Biochemist: The target is elongation factor P from Thermotoga sp.: MIEVGDLKKGMFIIYDGEIYRVLEASKHFMGRGSGLIRTKLKNVKTGLVREVNFPSGDKVPEAELSFRKAQYLYRDGDHYYFMTLDDYEQYALSEEEIGDAKYYLVENMEVDLVFHEGTPIGIELPTTVELTVVETEPSFKGDTVSGGGKPAVLETGLKITVPYFIEVGDKIKVDTRTGEYVGRA

The starting binder is a nanobody: EVQLVESGGGLVQAGGSLRLSCAASGFTFNIFQLGWYRQAPGKQRVVVASIDSSGRTNYPDSVKGRFTISRDNAKNTVYLQMNSLKPEDTAVYYCAKINVNYILWNDHWGQGTQVTVSS

Structure prediction before any mutation:
């Protein structure tokens, strides 16, 4: 249990039976000694944010999460297999648990595997990944007034817009937070 | 940059319907989870609908059966169809890009659109 007055950005708490990351916590005084702690909380499983005000003096359970370096090994059906680098144990996450990360996972890639009470609950991706273009048009001679690029399909199935000079076989950098091209590798 | 722009809010009588739209840009829309939140005056912002990249939806009990979230990946647009509206639905409605795989990163939000349901 932790006093809500001690909540800081980056802490993990249990609220309404679920794990939240504290995004913001600030004290607000209402005069005559009363006060509130205003928080923004992100649900670690759903990603959904809620705003919660706690009376000063309330306590909440702190959640213990561990982030362990892991290597993505392979996919078998709708399960994705990872090996933690500190003990070489293997863990599986379902396609549902991987979610949108499936568009960025390349074999042997390093990720953080997120654990709660010894059970993996998800992964954290690097902010950029290198992916190979497997399908795109060869080139465009004329510029468009839109200033856009051309569609491309990457080795993971991710479909993005790339500059027209990109060709099949090129390795490119992709921002995992937006799913967008950021340069050649 | 990530941008989310809501529209479609307004004044409606109880029992009526509204459809909200959210135009999105600055990210590869079709692979991310989207959501709708609302904030009534003096209340916490709460989720009212979410839709993932596969089209799977979730709703809290307070709106289940009345609200429907949908997405049009060709137009980079997410919608909220609100039926059987009640005065309790009066709030500012926000569109959000939800980053599930980034426990350590913040989501992106629109500026919101006002919905007012008269009794």

Where do they meet?

Structural biologist: Numbering each chain sequentially, without an antibody scheme, the binder's CDR3 reaches the target's hydrophobic F12, V44 and V114 and charged R21, K42, E124 and R177. CDR1 lies against target T178 and G179, and the framework meets target L48, V49 and E51. All structures and binding effects here are computed, not measured.

Biochemist: The start is our working design. What about N99F+N101G, in CDR3?

Structural biologist: Binder N99 hydrogen-bonds through its backbone to target K42, and binder N101 rests against target A101. The prediction is essentially unchanged, so the pair is dropped. The phenylalanine keeps the backbone bond and meets target R177, while the glycine makes only glancing contacts. Gains and losses may cancel.

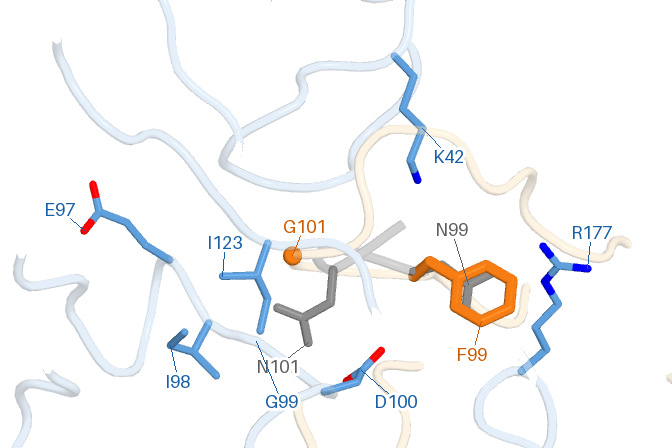
N99F+N101G near target K42, D100 and R177, with old side chains gray, new ones orange and target residues blue. Each close-up shows one of several predicted models, with close polar atoms joined by dashes; only those that persist from model to model count as bonds in the text.

Biochemist: And R56M, in CDR2?

Structural biologist: The arginine has no stable target contact. The variant comes out about level in the model and is set aside. Methionine finds no partner either, which probably explains the indifference.

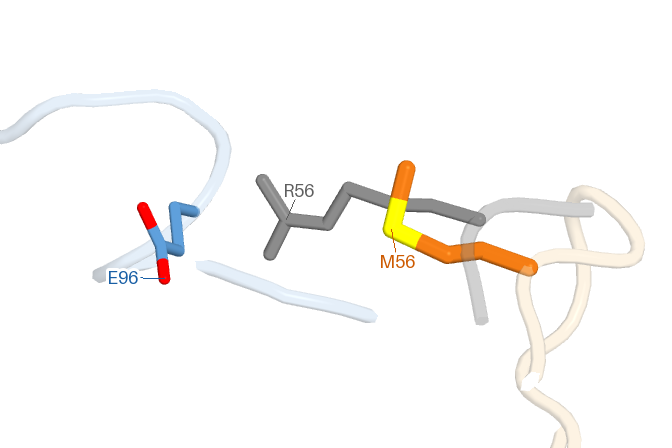
R56M with target E96.

Biochemist: What does S53N+Y102G do?

Structural biologist: Binder S53, in CDR2, has no lasting contact, whereas Y102, in CDR3, lies against target L125, T176 and R177 and hydrogen-bonds to T176. Predicted binding hardly moves, and the working design stands. The asparagine skims target G99 and D100, and the glycine grazes target E124. Binder W105 now leans on target L125, perhaps covering for the missing ring.

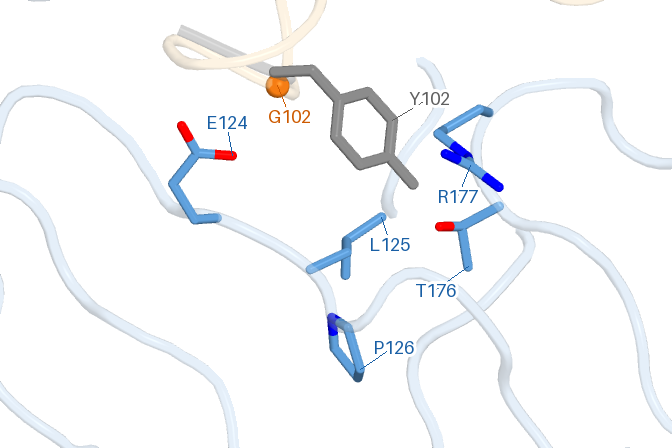
Y102G with target E124, L125, T176 and R177.

Biochemist: How about I98L+N99D, in CDR3?

Structural biologist: Binder I98 sits against target G47 and L48, and binder N99 has its bond to target K42. The modelled interaction stays about the same, and neither edit is kept. Both replacements make only faint contact and that bond goes, but new contacts, including binder F32 against target G179, may compensate.

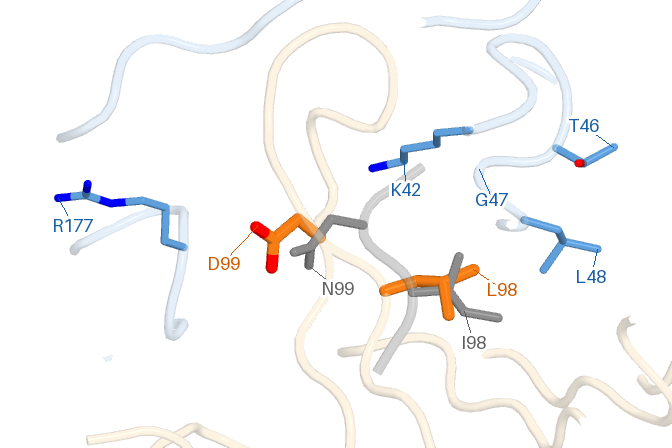
I98L+N99D with target K42, G47, L48 and R177.

Biochemist: And N99Y+L104R, in the same loop?

Structural biologist: Both original residues bond through their backbones, the asparagine to target K42 and the leucine to target R21 and E124. The prediction is a near tie, so the working design stays. The tyrosine engages target R177, and the arginine forms salt bridges with target D112 and E124. Binder I103, however, loses target V114 and its bond to E124. That, plus the cost of stripping water from charges, could offset the bridges.

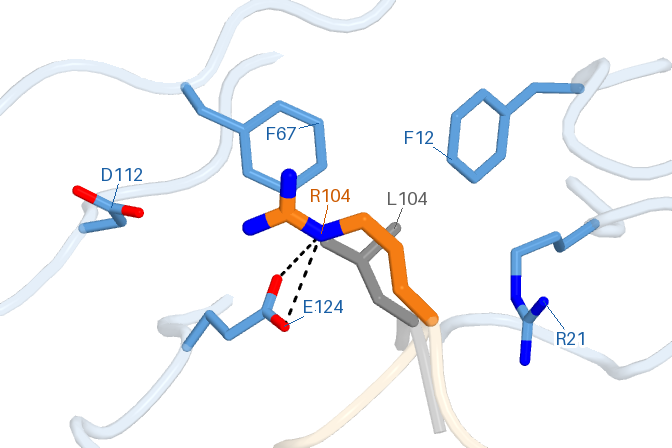
L104R with target R21, F67, D112 and E124.

Biochemist: What happens with Y102Q+I103K?

Structural biologist: The tyrosine contacts target L125, T176 and R177, while the neighboring isoleucine nestles against target F12, V44 and V114. This pair is expected to hurt and is dropped. Glutamine still reaches target T176 and R177, but lysine leaves the hydrophobic patch for a salt bridge with target D112. That looks like a poor trade, though neither edit is tested alone.

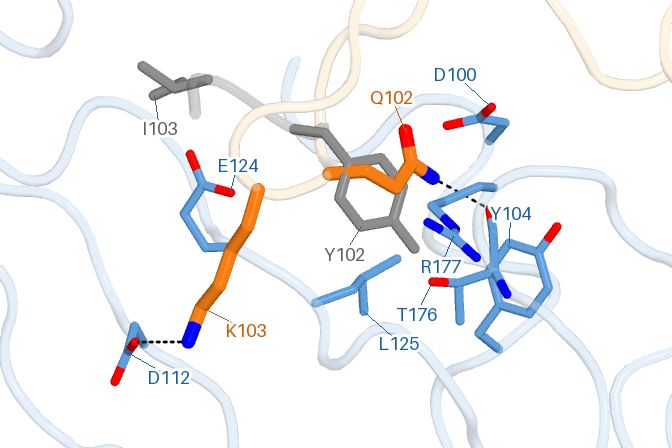
Y102Q+I103K with target D112, E124, T176 and R177.

Biochemist: What about N101K?

Structural biologist: This CDR3 asparagine touches target A101. The variant comes out behind in the prediction and is not kept. Lysine retains that contact, adds target Y104 and L125, and bonds to the backbone of target T176, so the contacts don't explain the result. A long, charged side chain may be costly to accommodate here.

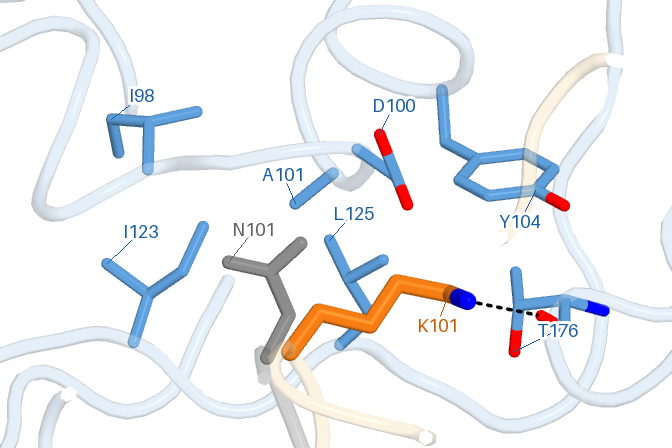
N101K with target A101, Y104, L125 and T176.

Biochemist: And K97W+I103Q?

Structural biologist: Binder K97, at the start of CDR3, bonds to the backbone of target R177, and binder I103 occupies the hydrophobic patch. By the model, the variant is far less likely to bind, and it is discarded. Its placement is too uncertain to read contacts from. A bulky ring replacing lysine, a polar amide facing the patch, or both could be responsible.

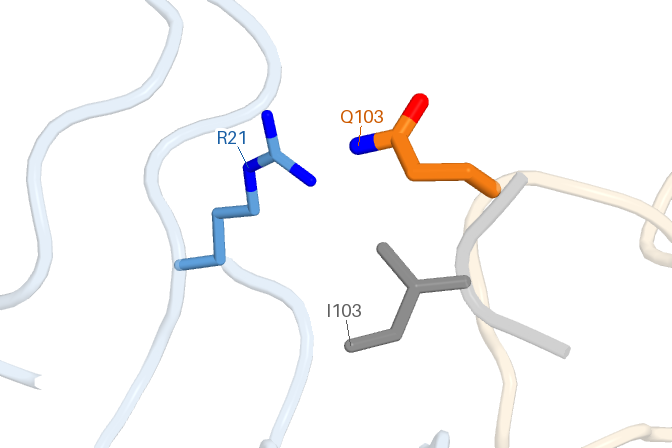
I103Q with target R21, the old binder laid onto the new pose.

Biochemist: How does F32Q+I103V fare?

Structural biologist: Binder F32, in CDR1, rests on target R177 and T178, with binder I103 on the patch as before. The pair is computed to be strongly unfavorable and is dropped. No reliable arrangement of the complex emerges. Both edits remove nonpolar surface, a plausible cause, but their effects can't be separated.

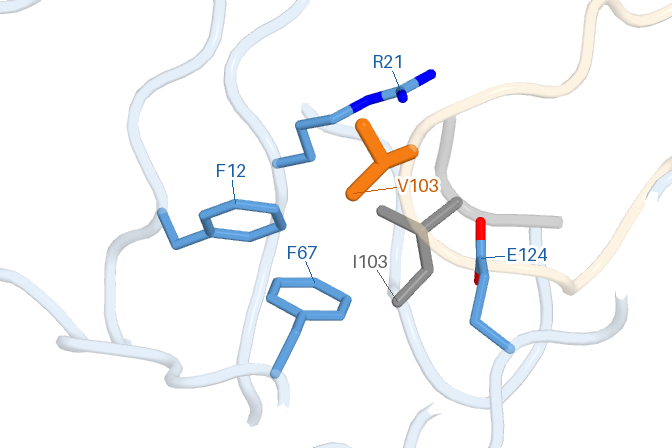
I103V with target F12, R21, F67 and E124, the old binder superimposed on the new pose.

Biochemist: What about N101G alone?

Structural biologist: Again the asparagine starts against target A101. The modelled interaction gets stronger, and this becomes the working design. Glycine only brushes target E97, I98 and I123, but its neighbors gain: binder V100 makes a backbone-to-backbone bond with target D100, which binder Y102 now touches too. Removing the side chain probably lets the loop settle, consistent with lysine's setback. The earlier tie suggests that N99F masked this benefit.

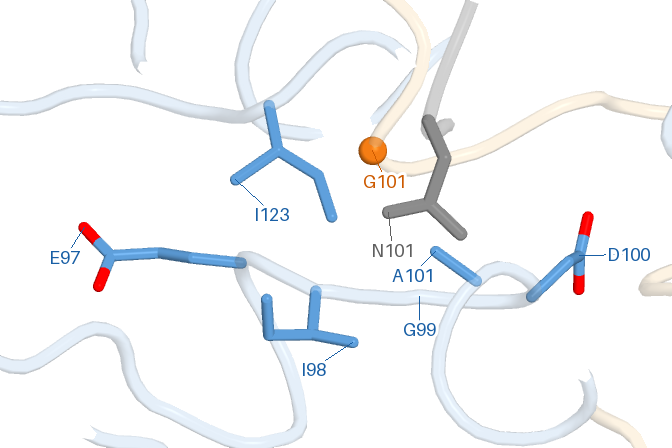
N101G with target E97, I98, D100, A101 and I123.

Biochemist: From there, what does I103F+L104F do?

Structural biologist: In the working design, the isoleucine contacts target F12, V44, V114 and I121, and the leucine target F12, F67 and E124. The variant comes out ahead in the prediction, and both edits are carried forward. Binder F103 lies against target F12 and F67 and keeps its backbone bonds to target R21 and E124, while binder F104 makes only light contact. Contact between aromatic rings may suit this patch, although the credit belongs to the pair.

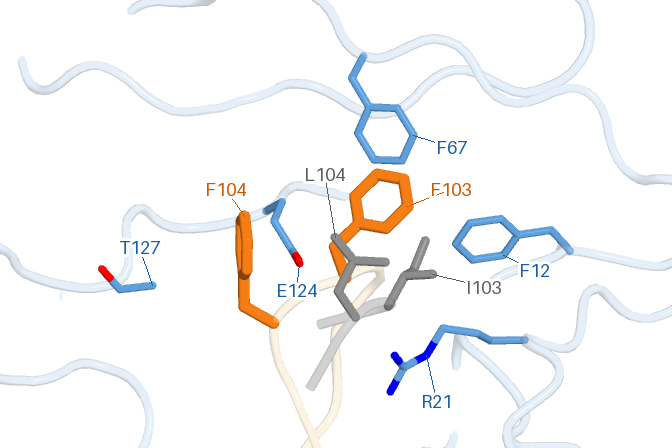
I103F+L104F with target F12, R21, F67 and E124, the old binder overlaid on the new pose.

Biochemist: And W105Y, also in CDR3?

Structural biologist: The tryptophan hydrogen-bonds to target E124 and lies against target T176 and R177. The edit is expected to hurt slightly, so tryptophan stays. Tyrosine keeps target R177, meets target T127 and bonds to the backbone of target L125, but gives up the E124 bond and T176 contact. The larger ring may span this spot a little better.

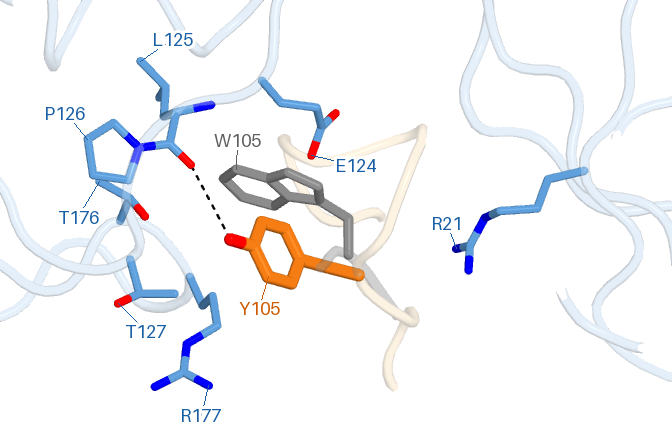
W105Y with target E124, L125, T127, T176 and R177.

Biochemist: What about V100A?

Structural biologist: This CDR3 valine only skims target V44 through G47. Predicted binding is much the same, and the edit is left out. Alanine's contact is similarly light, suggesting that the side chain contributes little.

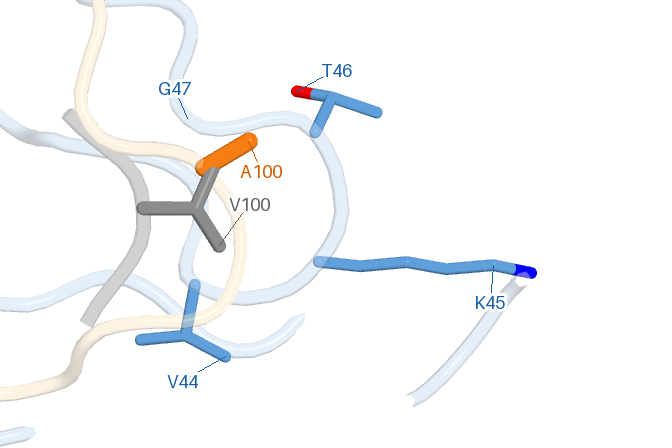
V100A with target V44, K45, T46 and G47.

Biochemist: How about N30Y+N99F?

Structural biologist: Binder N30, in CDR1, grazes target K159, and binder N99 bonds through its backbone to target K42. The pair is computed to be slightly favorable and joins the working design. Tyrosine lies against target K159 and bonds to its backbone, while phenylalanine keeps the K42 bond and meets target R177. Rings can rest along the carbon stems of lysine and arginine, which may help here. Since N99F showed no benefit earlier, tyrosine may be the contributor, but it is never tested alone.

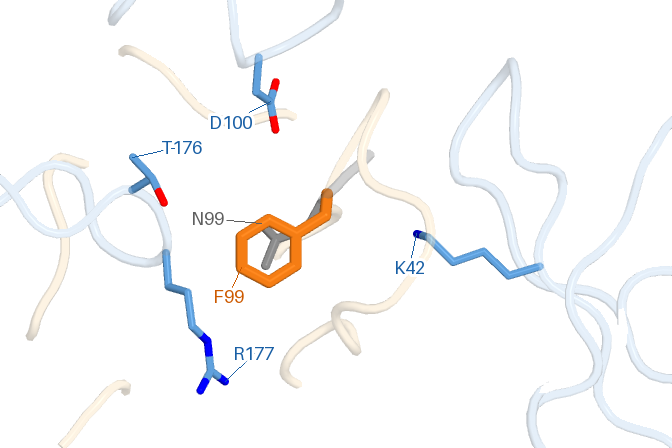
N99F with target K42, D100, T176 and R177.

Biochemist: Which design is best overall?

Structural biologist: The one carrying N30Y+N99F+N101G+I103F+L104F: EVQLVESGGGLVQAGGSLRLSCAASGFTFYIFQLGWYRQAPGKQRVVVASIDSSGRTNYPDSVKGRFTISRDNAKNTVYLQMNSLKPEDTAVYYCAKIFVGYFFWNDHWGQGTQVTVSS

It comes out far ahead of the start in the prediction, with moderate confidence in its interface.

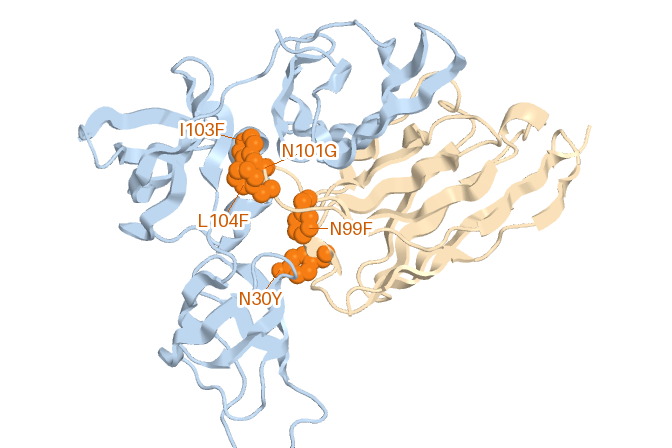
The whole final complex, with the target pale blue, the binder pale orange and side chains that differ from the start as orange spheres.

Biochemist: So what does this target want from a binder?

Structural biologist: The predictions favor large hydrophobic side chains at binder positions 103 and 104, where paired phenylalanines end up covering target F12, V44, L65, F67, V114 and I121. They favor glycine at binder 101 and, narrowly, tryptophan at 105 and aromatic rings at 30 and 99 together. The CDR3 backbone bonds to target R21, K42 and E124, binder D107 forms a salt bridge with target K42, and binder T28 and Y37 hold target T178 and V49 respectively.

Binder positions 53, 56, 98, 100 and 102 appear more tolerant. The predictions argue against lysine at binder 101 and, on evidence from paired edits only, against smaller, polar or charged residues at 103 or giving up F32 and K97 beside target R177. Variants adding salt bridges to target D112 or E124 show no predicted gain, so nonpolar fit looks more promising there than extra charge.